Scientist: This site mixes acidic side chains and exposed loop backbone with hydrophobic groups, so a binder has to replace the water around polar atoms while also fitting against nonpolar ones. The target is a ClpS core domain-containing adaptor protein from Chamaesiphon.

Its sequence is: MSVETIEQRSTSRKLAPNYRVLLHNDDFNSMEHVVQVLMTNIPHMSETKAISVMMEAHQNEMALVIVCNQEHAEHYCDVLKSHGLTSTIEPAE

The starting antibody Fv is: VH: QVQLVQSGAEVKKPGSSVKVSCKASGGTSTSKGFSWVRQAPGQGLEWMGWIRLSDDYTNYAQKFQGRVIITADESSNTAYMELNSLKSEDTAVYYCAKFRRRRRSRRRRDNIRPLEIWGQGTMVTVSS VL: DIVLTQTPLSLPVSLGDQASISCRSSQSLLTLMGNNALHWYLQKPGQSPKLLIYKASNRASGVPDRFSGSGSGTDFTLKISRVEAEDLGVYFCSQNLNGITYTFGAGTKLELK

Co-folded model of the target and the binder:
């Protein structure tokens, strides 16, 4: 295990506090629309993962979409809202 | 039951604007959204846009983007559709419509619902 | 936009005939829950559209059982087993696959021969 590897992980965690982007259930958007918006706008969002996130929000009122730095979390939240979805962010820690 | 009552017919000149109102009454179990649909004489139905009353989120058909403004007053359960820069081809009957709100249920269901509740329509005639 | 193509555009009938109207979608309307986001309306002269069938095959409240809908994916059919005078008018199919936005077919006029 190299010192460089450990420092990289530690530095990344200290420099930018992470935020959770949350998807909330709503009574309007179809499941198909939610899945399409997630896949199109959230990085690394496969169809299988998008369906899982959508189903969790549908069944449990809320689901985690992604964890990222605050600037990106605000952007993703705004993009989800711009497509009619209900989204919030919260600190991960 | 739920009724959608629209404002009366209007005659407008090209280049002007029209604002049609739609008030929902007679029940509390309707969805919190209003769609607007128009129909030119002898023609088909054309969805124009939608507003969600809880947060005023709007979605407009691309054809009307930039000319249509849909607003709402949640306290009076009334939606408004304003169409700007009117042309003769905007002569049509304008409808508001809603889908029904589901009763709260322990089972989750998809949100695919038809436009079931329609206003009586408002004729807008654009002529010089 | 999802395009709905209705055929025929005009359907002349005699009372008592069976009528069949087709709606074809430019893309699949089958949802993850196994429903189809396709609906049928009747519009009589001077009236607002009235919902007949929702999610391809479910009759709306008060709609007679002579109306039936079928199909899945891209191809849908509305059938009237025995046309009555009150059934005359223009039939539209409509879709809302994303739950909020709608498109409509051009309509099929059901009229007496």
């Amino acid at each position: 295990m190299s010192v460089e590897t450990i420092e990289q992980r530690s530095t990344s965690r200290k420099l930018a506090p992470n935020y959770r982007v949350l998807l909330h259930n709503d009574d309007f958007n179809s499941m198909e629309h939610v899945v399409q918006v997630l896949m199109t706008n959230i990085p690394h969002m496969s169809e299988t993962k998008a369906i899982s996130v959508m189903m969790e929000a549908h069944q449990n009122e809320m689901a985690l979409v992604i964890v990222c730095n605050q600037e990106h979390a605000e952007h993703y939240c705004d993009v989800l809202k711009s497509h009619g979805l209900t989204s919030t962010i919260e600190p991960a820690e | 039951q739920v009724q959608l009552v629209q404002s009366g017919a209007e005659v407008k000149k090209p280049g002007s604007s029209v604002k049609v109102s739609c008030k929902a009454s007679g029940g509390t179990s309707t969805s919190k959204g209003f769609s607007w649909v128009r129909q030119a004489p002898g023609q088909g139905l054309e969805w124009m846009g939608w507003i969600r009353l809880s947060d005023d989120y709007t979605n407009y058909a691309q054809k009307f983007q930039g000319r249509v403004i849909i607003t709402a007053d949640e306290s009076s359960n009334t939606a408004y559709m304003e169409l700007n820069s009117l042309k003769s081809e905007d002569t049509a009957v304008y409808y508001c419509a809603k889908f029904r709100r589901r009763r709260r249920s322990r089972r989750r269901r998809d949100n695919i619902r038809p436009l079931e509740i329609w206003g009586q329509g408002t004729m807008v005639t654009v002529s010089s | 936009d999802i395009v709905l193509t209705q055929t025929p555009l005009s359907l002349p009938v005699s009372l008592g005939d069976q009528a069949s109207i087709s709606c074809r979608s430019s893309q699949s309307l089958l949802t993850l829950m196994g429903n189809n986001a396709l609906h049928w309306y009747l519009q009589k002269p001077g009236q607002s559209p009235k919902l007949l069938i929702y999610k391809a095959s479910n009759r709306a409240s008060g709609v007679p059982d002579r109306f039936s809908g079928s199909g899945s994916g891209t191809d849908f059919t509305l059938k009237i087993s025995r046309v009555e005078a009150e059934d005359l008018g223009v039939y539209f199919c409509s879709q809302n696959l994303n739950g909020i936005t709608y498109t409509f077919g051009a309509g099929t006029k059901l009229e007496l021969k």

Colleague: All the structures and effects we discuss come from computation, not experiment. H: and L: mark the binder's heavy and light chains, and residues without a prefix belong to the target. Numbering is sequential along each chain.

Scientist: What does L:Leu32 to Ser do in CDR-L1?

Colleague: It is expected to hurt. Serine keeps the backbone hydrogen bond to Glu32 but gives up leucine's packing against Met31, Glu32 and Ile51. The lost nonpolar contact probably outweighs the new contacts that appear in CDR-H3.

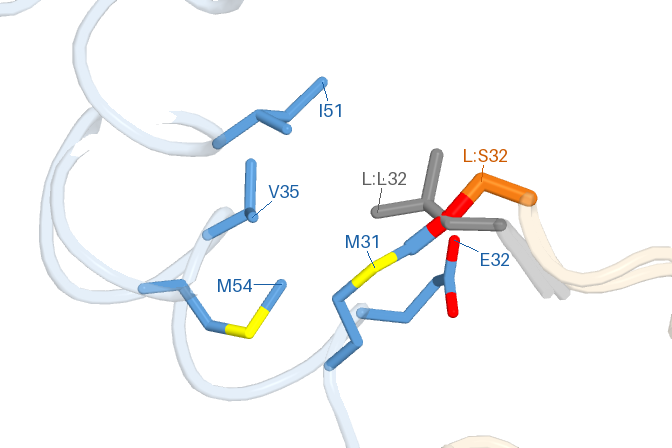
L:Leu32 to Ser near Met31, Glu32 and Ile51, with the old side chain gray, the new one orange and target residues blue. Each close-up shows one of several predicted models, with close polar atoms joined by dashes; only those that persist from model to model count as bonds in the text.

Scientist: And H:Arg108 to Tyr with H:Asn111 to Tyr, in CDR-H3?

Colleague: That candidate underperforms in silico. In the parent, meaning the best design so far, H:Arg108 contacts His58 and forms a salt bridge with Glu61, while H:Asn111 hydrogen-bonds to the backbone of Asp26 and Asn29. The tyrosines cannot be placed reliably, so the cause is unclear.

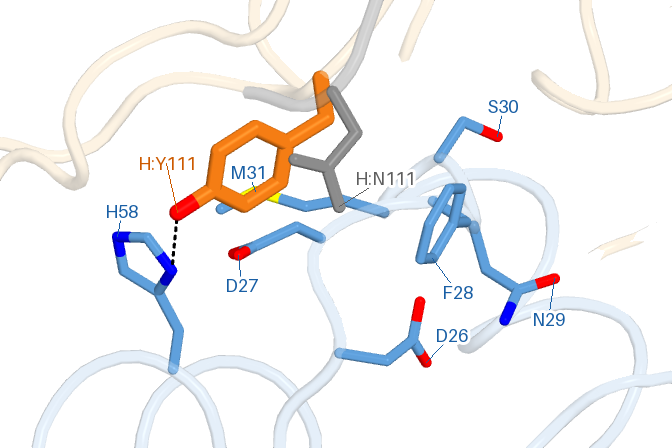
H:Asn111 to Tyr beside Asp26, Asp27, Phe28 and Asn29.

Scientist: What about H:Arg108 to Asn with H:Arg109 to Lys?

Colleague: The pair is predicted to be neutral. Asparagine loses the Glu61 salt bridge and finds no lasting partner. Lysine rests against Met55 and His58, replacing a backbone hydrogen bond to His58. Either these changes offset each other or the lost contacts matter little.

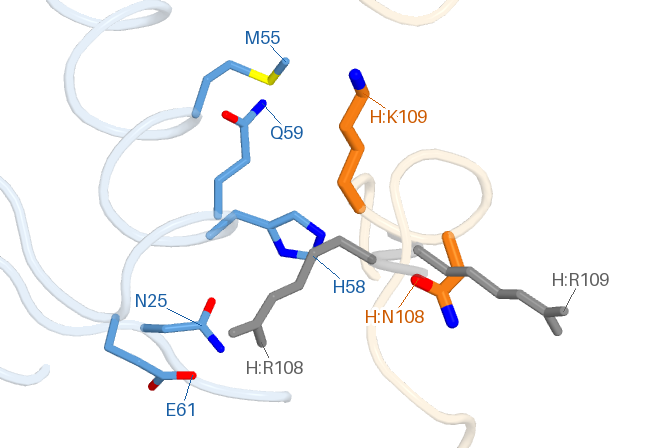
H:Arg108 to Asn and H:Arg109 to Lys, with Met55, His58 and Glu61.

Scientist: In the same loop, how does H:Arg101 to Lys fare?

Colleague: No real change is expected. Both residues are positively charged, and neither consistently touches the target here.

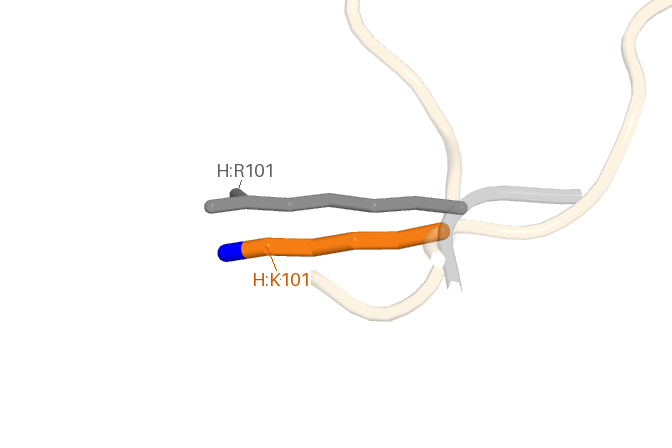
H:Arg101 to Lys, with no target residue close enough to show.

Scientist: What happens with H:Tyr57 to Ile, in CDR-H2?

Colleague: A large predicted loss. The tyrosine lies against His83 and Gly84, where a target helix ends. A branched aliphatic group may be a poor substitute for that flat ring, although this candidate's structure is too uncertain to show it.

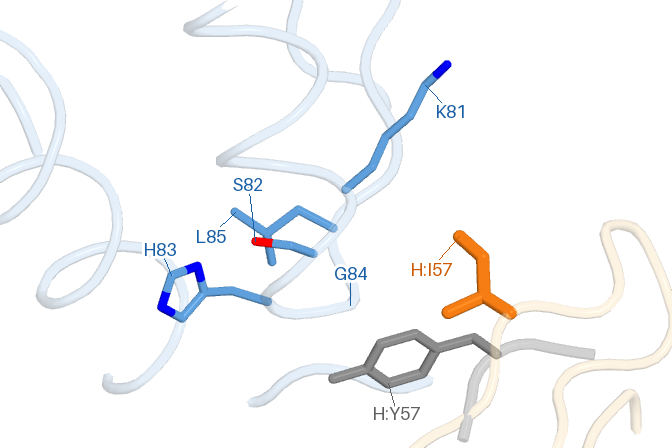
H:Tyr57 to Ile near Ser82, His83 and Gly84.

Scientist: And H:Arg108 to Ser alone?

Colleague: It is computed to be neutral. Serine only grazes His58 and loses the Glu61 salt bridge, while H:Arg101 gains one with Asp27. This arginine-rich loop may have alternative ways to pair with the target's acids.

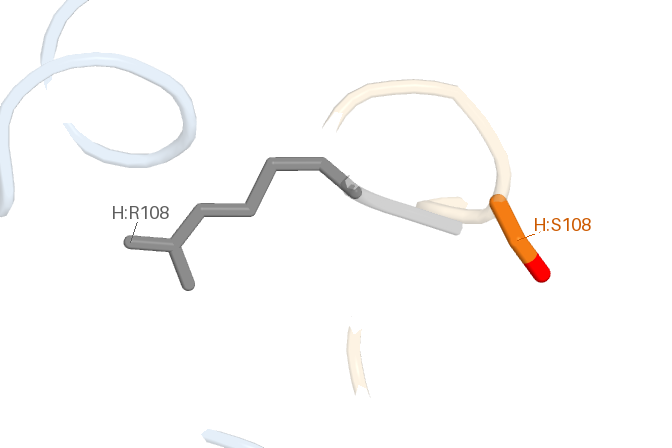
H:Arg108 to Ser, with the old binder overlaid on the new pose and no target residue close enough to show.

Scientist: What about H:Arg109 to Lys alone?

Colleague: It matches the parent in silico. The hydrogen bond to His58 survives, plausibly because it uses the binder's backbone. H:Tyr57 adds hydrogen bonds to the backbone of Ser82 and Gly84 without evident benefit. The starting design remains the parent.

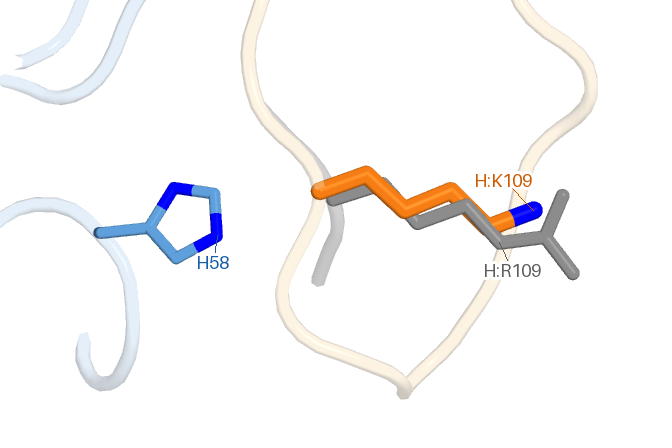
H:Arg109 to Lys beside His58.

Scientist: Suppose H:Trp50 to Ile, in CDR-H2, comes with L:Leu97 to Tyr, in CDR-L3?

Colleague: That is a predicted gain, and both mutations enter the parent. Isoleucine still contacts Phe28, as tryptophan does. Tyrosine keeps the backbone hydrogen bond to Ser30 and adds packing against Glu32. That added surface could explain the gain, but neither mutation can be credited separately.

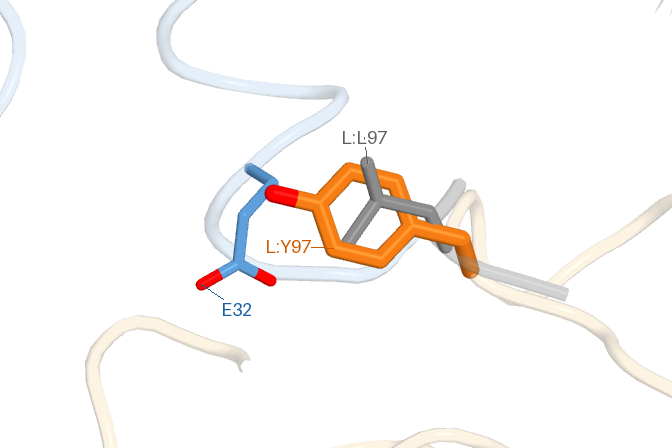
L:Leu97 to Tyr beside Glu32.

Scientist: Then what does L:Tyr97 to Val do?

Colleague: It is computed to be unfavorable. The Ser30 bond stays, but valine no longer reaches Glu32, and L:Thr31's packing and L:Leu32's hydrogen bond to that glutamate also disappear. The larger ring seems to help seat the light chain around Glu32.

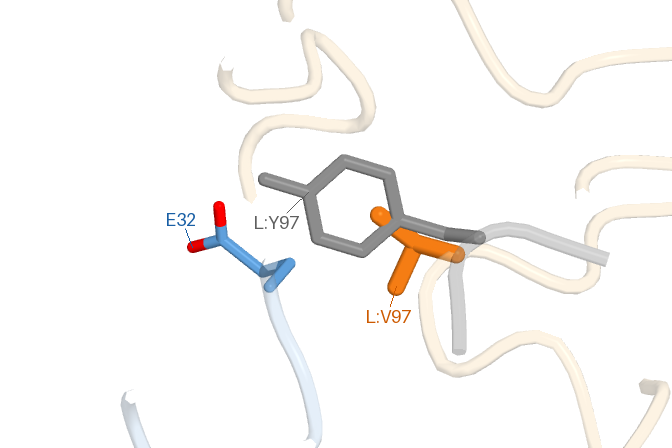
L:Tyr97 to Val beside Glu32.

Scientist: How about H:Tyr57 to Asn?

Colleague: It is predicted to be strongly deleterious. Asparagine merely brushes Lys81 and Gly84, whereas tyrosine covers His83 and Gly84. A small polar group apparently cannot replace the ring's broad surface.

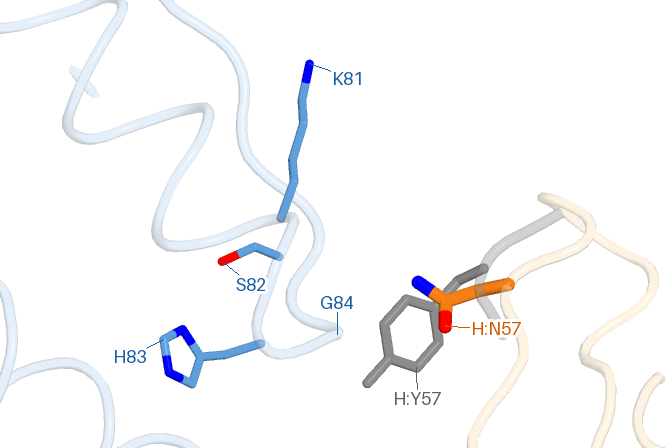
H:Tyr57 to Asn near Lys81, His83 and Gly84.

Scientist: And H:Asn111 to Ile?

Colleague: This mutation is expected to hurt. Isoleucine touches Met31 but loses asparagine's packing on Asp27 and Phe28 and its hydrogen bonds to the backbone of Asp26 and Asn29. A hydrocarbon side chain cannot satisfy those polar atoms, which likely explains the cost.

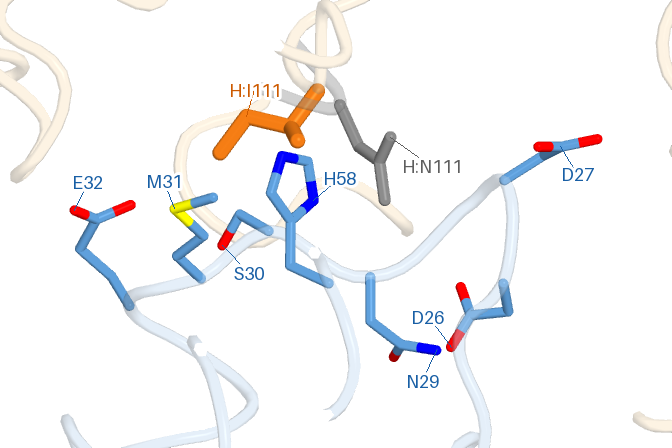
H:Asn111 to Ile among Asp26, Asn29 and Met31.

Scientist: What comes of L:Leu32 to Met?

Colleague: It outperforms the parent in silico and is carried forward. Methionine preserves the packing on Met31 and Glu32 and the backbone hydrogen bond to Glu32, and also reaches Met54. Taken with the serine result, this suggests that the patch rewards a long, flexible, nonpolar side chain.

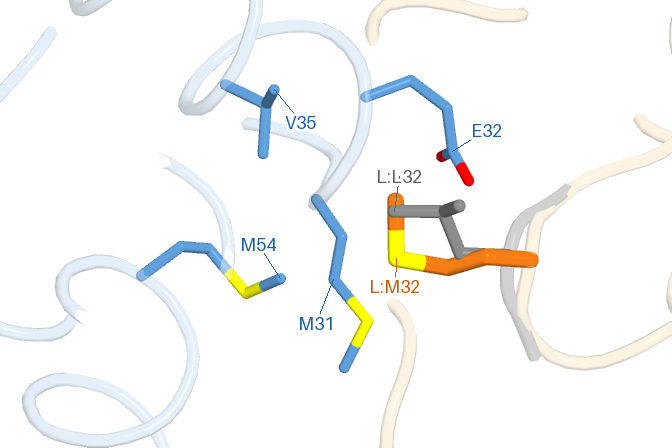
L:Leu32 to Met near Met31, Glu32 and Met54.

Scientist: What about H:Asp110 to Tyr, in CDR-H3?

Colleague: It is predicted to be beneficial, and this candidate becomes the parent. Aspartate has no stable target contact. Tyrosine nestles among Met31, Val34, Met54, Ala57 and His58, and against Asn25, Asp26 and Asn29. It hydrogen-bonds to the backbone of His24, while its own backbone bonds to Asn25, Asp26 and His58.

A ring tipped with a hydroxyl seems well suited to a pocket with nonpolar walls and a polar backbone partner. Removing a negative charge near the target's acids may also help. Nearby, H:Phe99 and H:Arg101 gain contact with Asp27, while H:Asn111 lets go of Asp26, Asp27 and Phe28 and pairs backbone to backbone with Asn29.

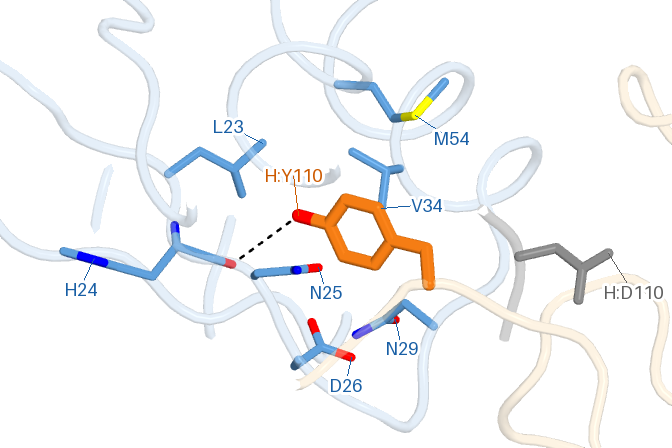
H:Asp110 to Tyr among His24, Asn25, Val34 and Met54, with the old binder overlaid on the new pose.

Scientist: How does L:Gly99 to Tyr fare in CDR-L3?

Colleague: It is computed to be highly unfavorable. Glycine lightly touches Phe28, Asn29 and Ser30. Tyrosine reaches His33, but H:Phe99 loses contact with Asp27, H:Ile112 leaves Ser30, and the salt bridge from H:Arg113 to Asp27 breaks. The added bulk probably pushes the target loop away from CDR-H3.

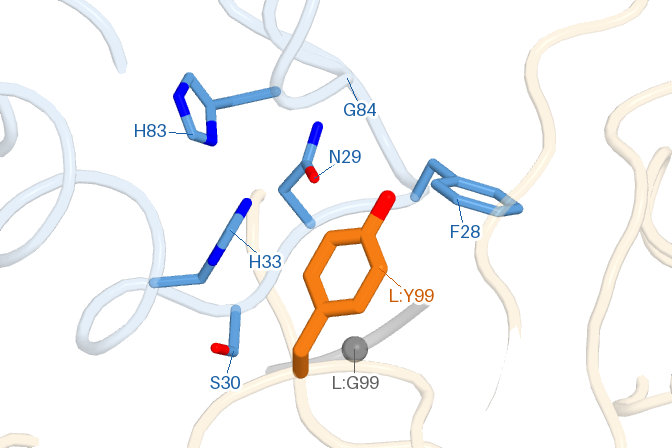
L:Gly99 to Tyr near Phe28, Asn29, Ser30 and His33.

Scientist: And H:Tyr57 to Glu together with L:Thr31 to His, in CDR-L1?

Colleague: That candidate underperforms by a wide margin in silico. Histidine contacts Glu32 as threonine does, but glutamate loses the packing on His83 and Gly84, and H:Ile112 separates from Ser30. The other H:Tyr57 mutations make the missing ring the likelier cause, though histidine may contribute.

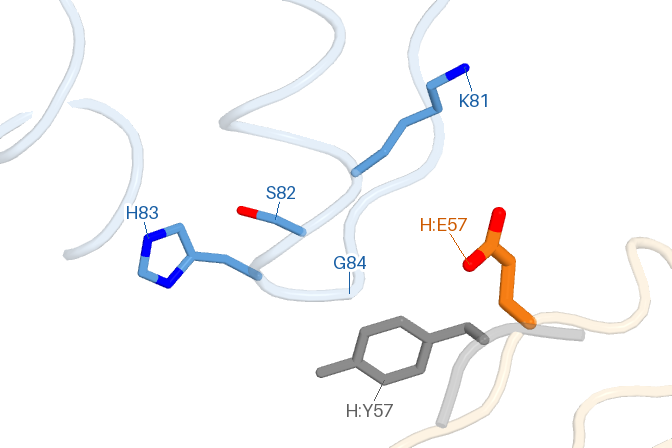
H:Tyr57 to Glu near His83 and Gly84.

Scientist: What does H:Arg108 to Ser do in the current parent?

Colleague: It is predicted to be neutral here too. Serine keeps the backbone hydrogen bond to Asn25 and the packing on Asn25 and Asp26. It loses the Glu61 salt bridge and the packing on Asp27, which H:Arg113 picks up. That salt bridge appears dispensable, but the parent keeps its arginine.

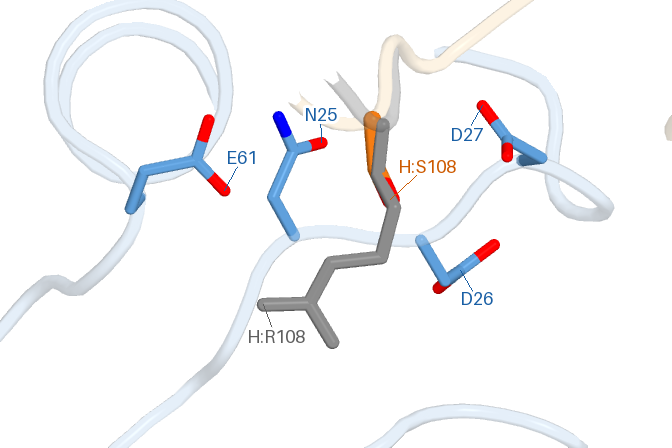
H:Arg108 to Ser with Asn25, Asp26, Asp27 and Glu61.

Scientist: Which design is best overall?

Colleague: The one combining H:Trp50 to Ile, H:Asp110 to Tyr, L:Leu32 to Met and L:Leu97 to Tyr. It shows a large predicted gain over the start, and its interface is modelled with confidence.

Its sequence is: VH: QVQLVQSGAEVKKPGSSVKVSCKASGGTSTSKGFSWVRQAPGQGLEWMGIIRLSDDYTNYAQKFQGRVIITADESSNTAYMELNSLKSEDTAVYYCAKFRRRRRSRRRRYNIRPLEIWGQGTMVTVSS VL: DIVLTQTPLSLPVSLGDQASISCRSSQSLLTMMGNNALHWYLQKPGQSPKLLIYKASNRASGVPDRFSGSGSGTDFTLKISRVEAEDLGVYFCSQNYNGITYTFGAGTKLELK

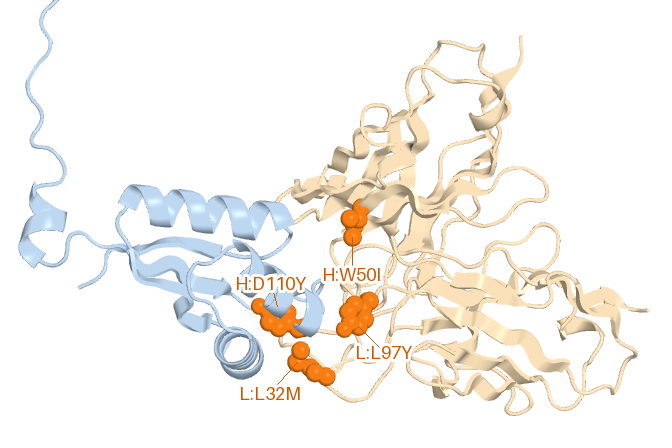
The final complex, with the target pale blue, the binder pale orange and the mutated side chains as orange spheres.

Scientist: So what does this target want from a binder?

Colleague: The predictions favor close packing around a hydrogen-bonded grip on the loop from Asn25 to Ser30. They favor H:Tyr110 in the pocket by Val34 and Met54, H:Tyr57 against His83 and Gly84, L:Tyr97 against Glu32, and a long nonpolar side chain such as L:Met32 across Met31 and Met54. Small, polar H:Asn111 suits the loop's backbone, and H:Ile50 is compatible with packing on Phe28, though its own contribution is unknown.

H:Arg101 and H:Arg113 pair with Asp27 in the best model, whereas H:Arg108 tolerates serine and H:Arg109 tolerates lysine in the candidates tried. The predictions argue against removing the ring of H:Tyr57, shrinking L:Met32 or L:Tyr97, making H:Asn111 hydrophobic, or putting a bulky residue in place of L:Gly99.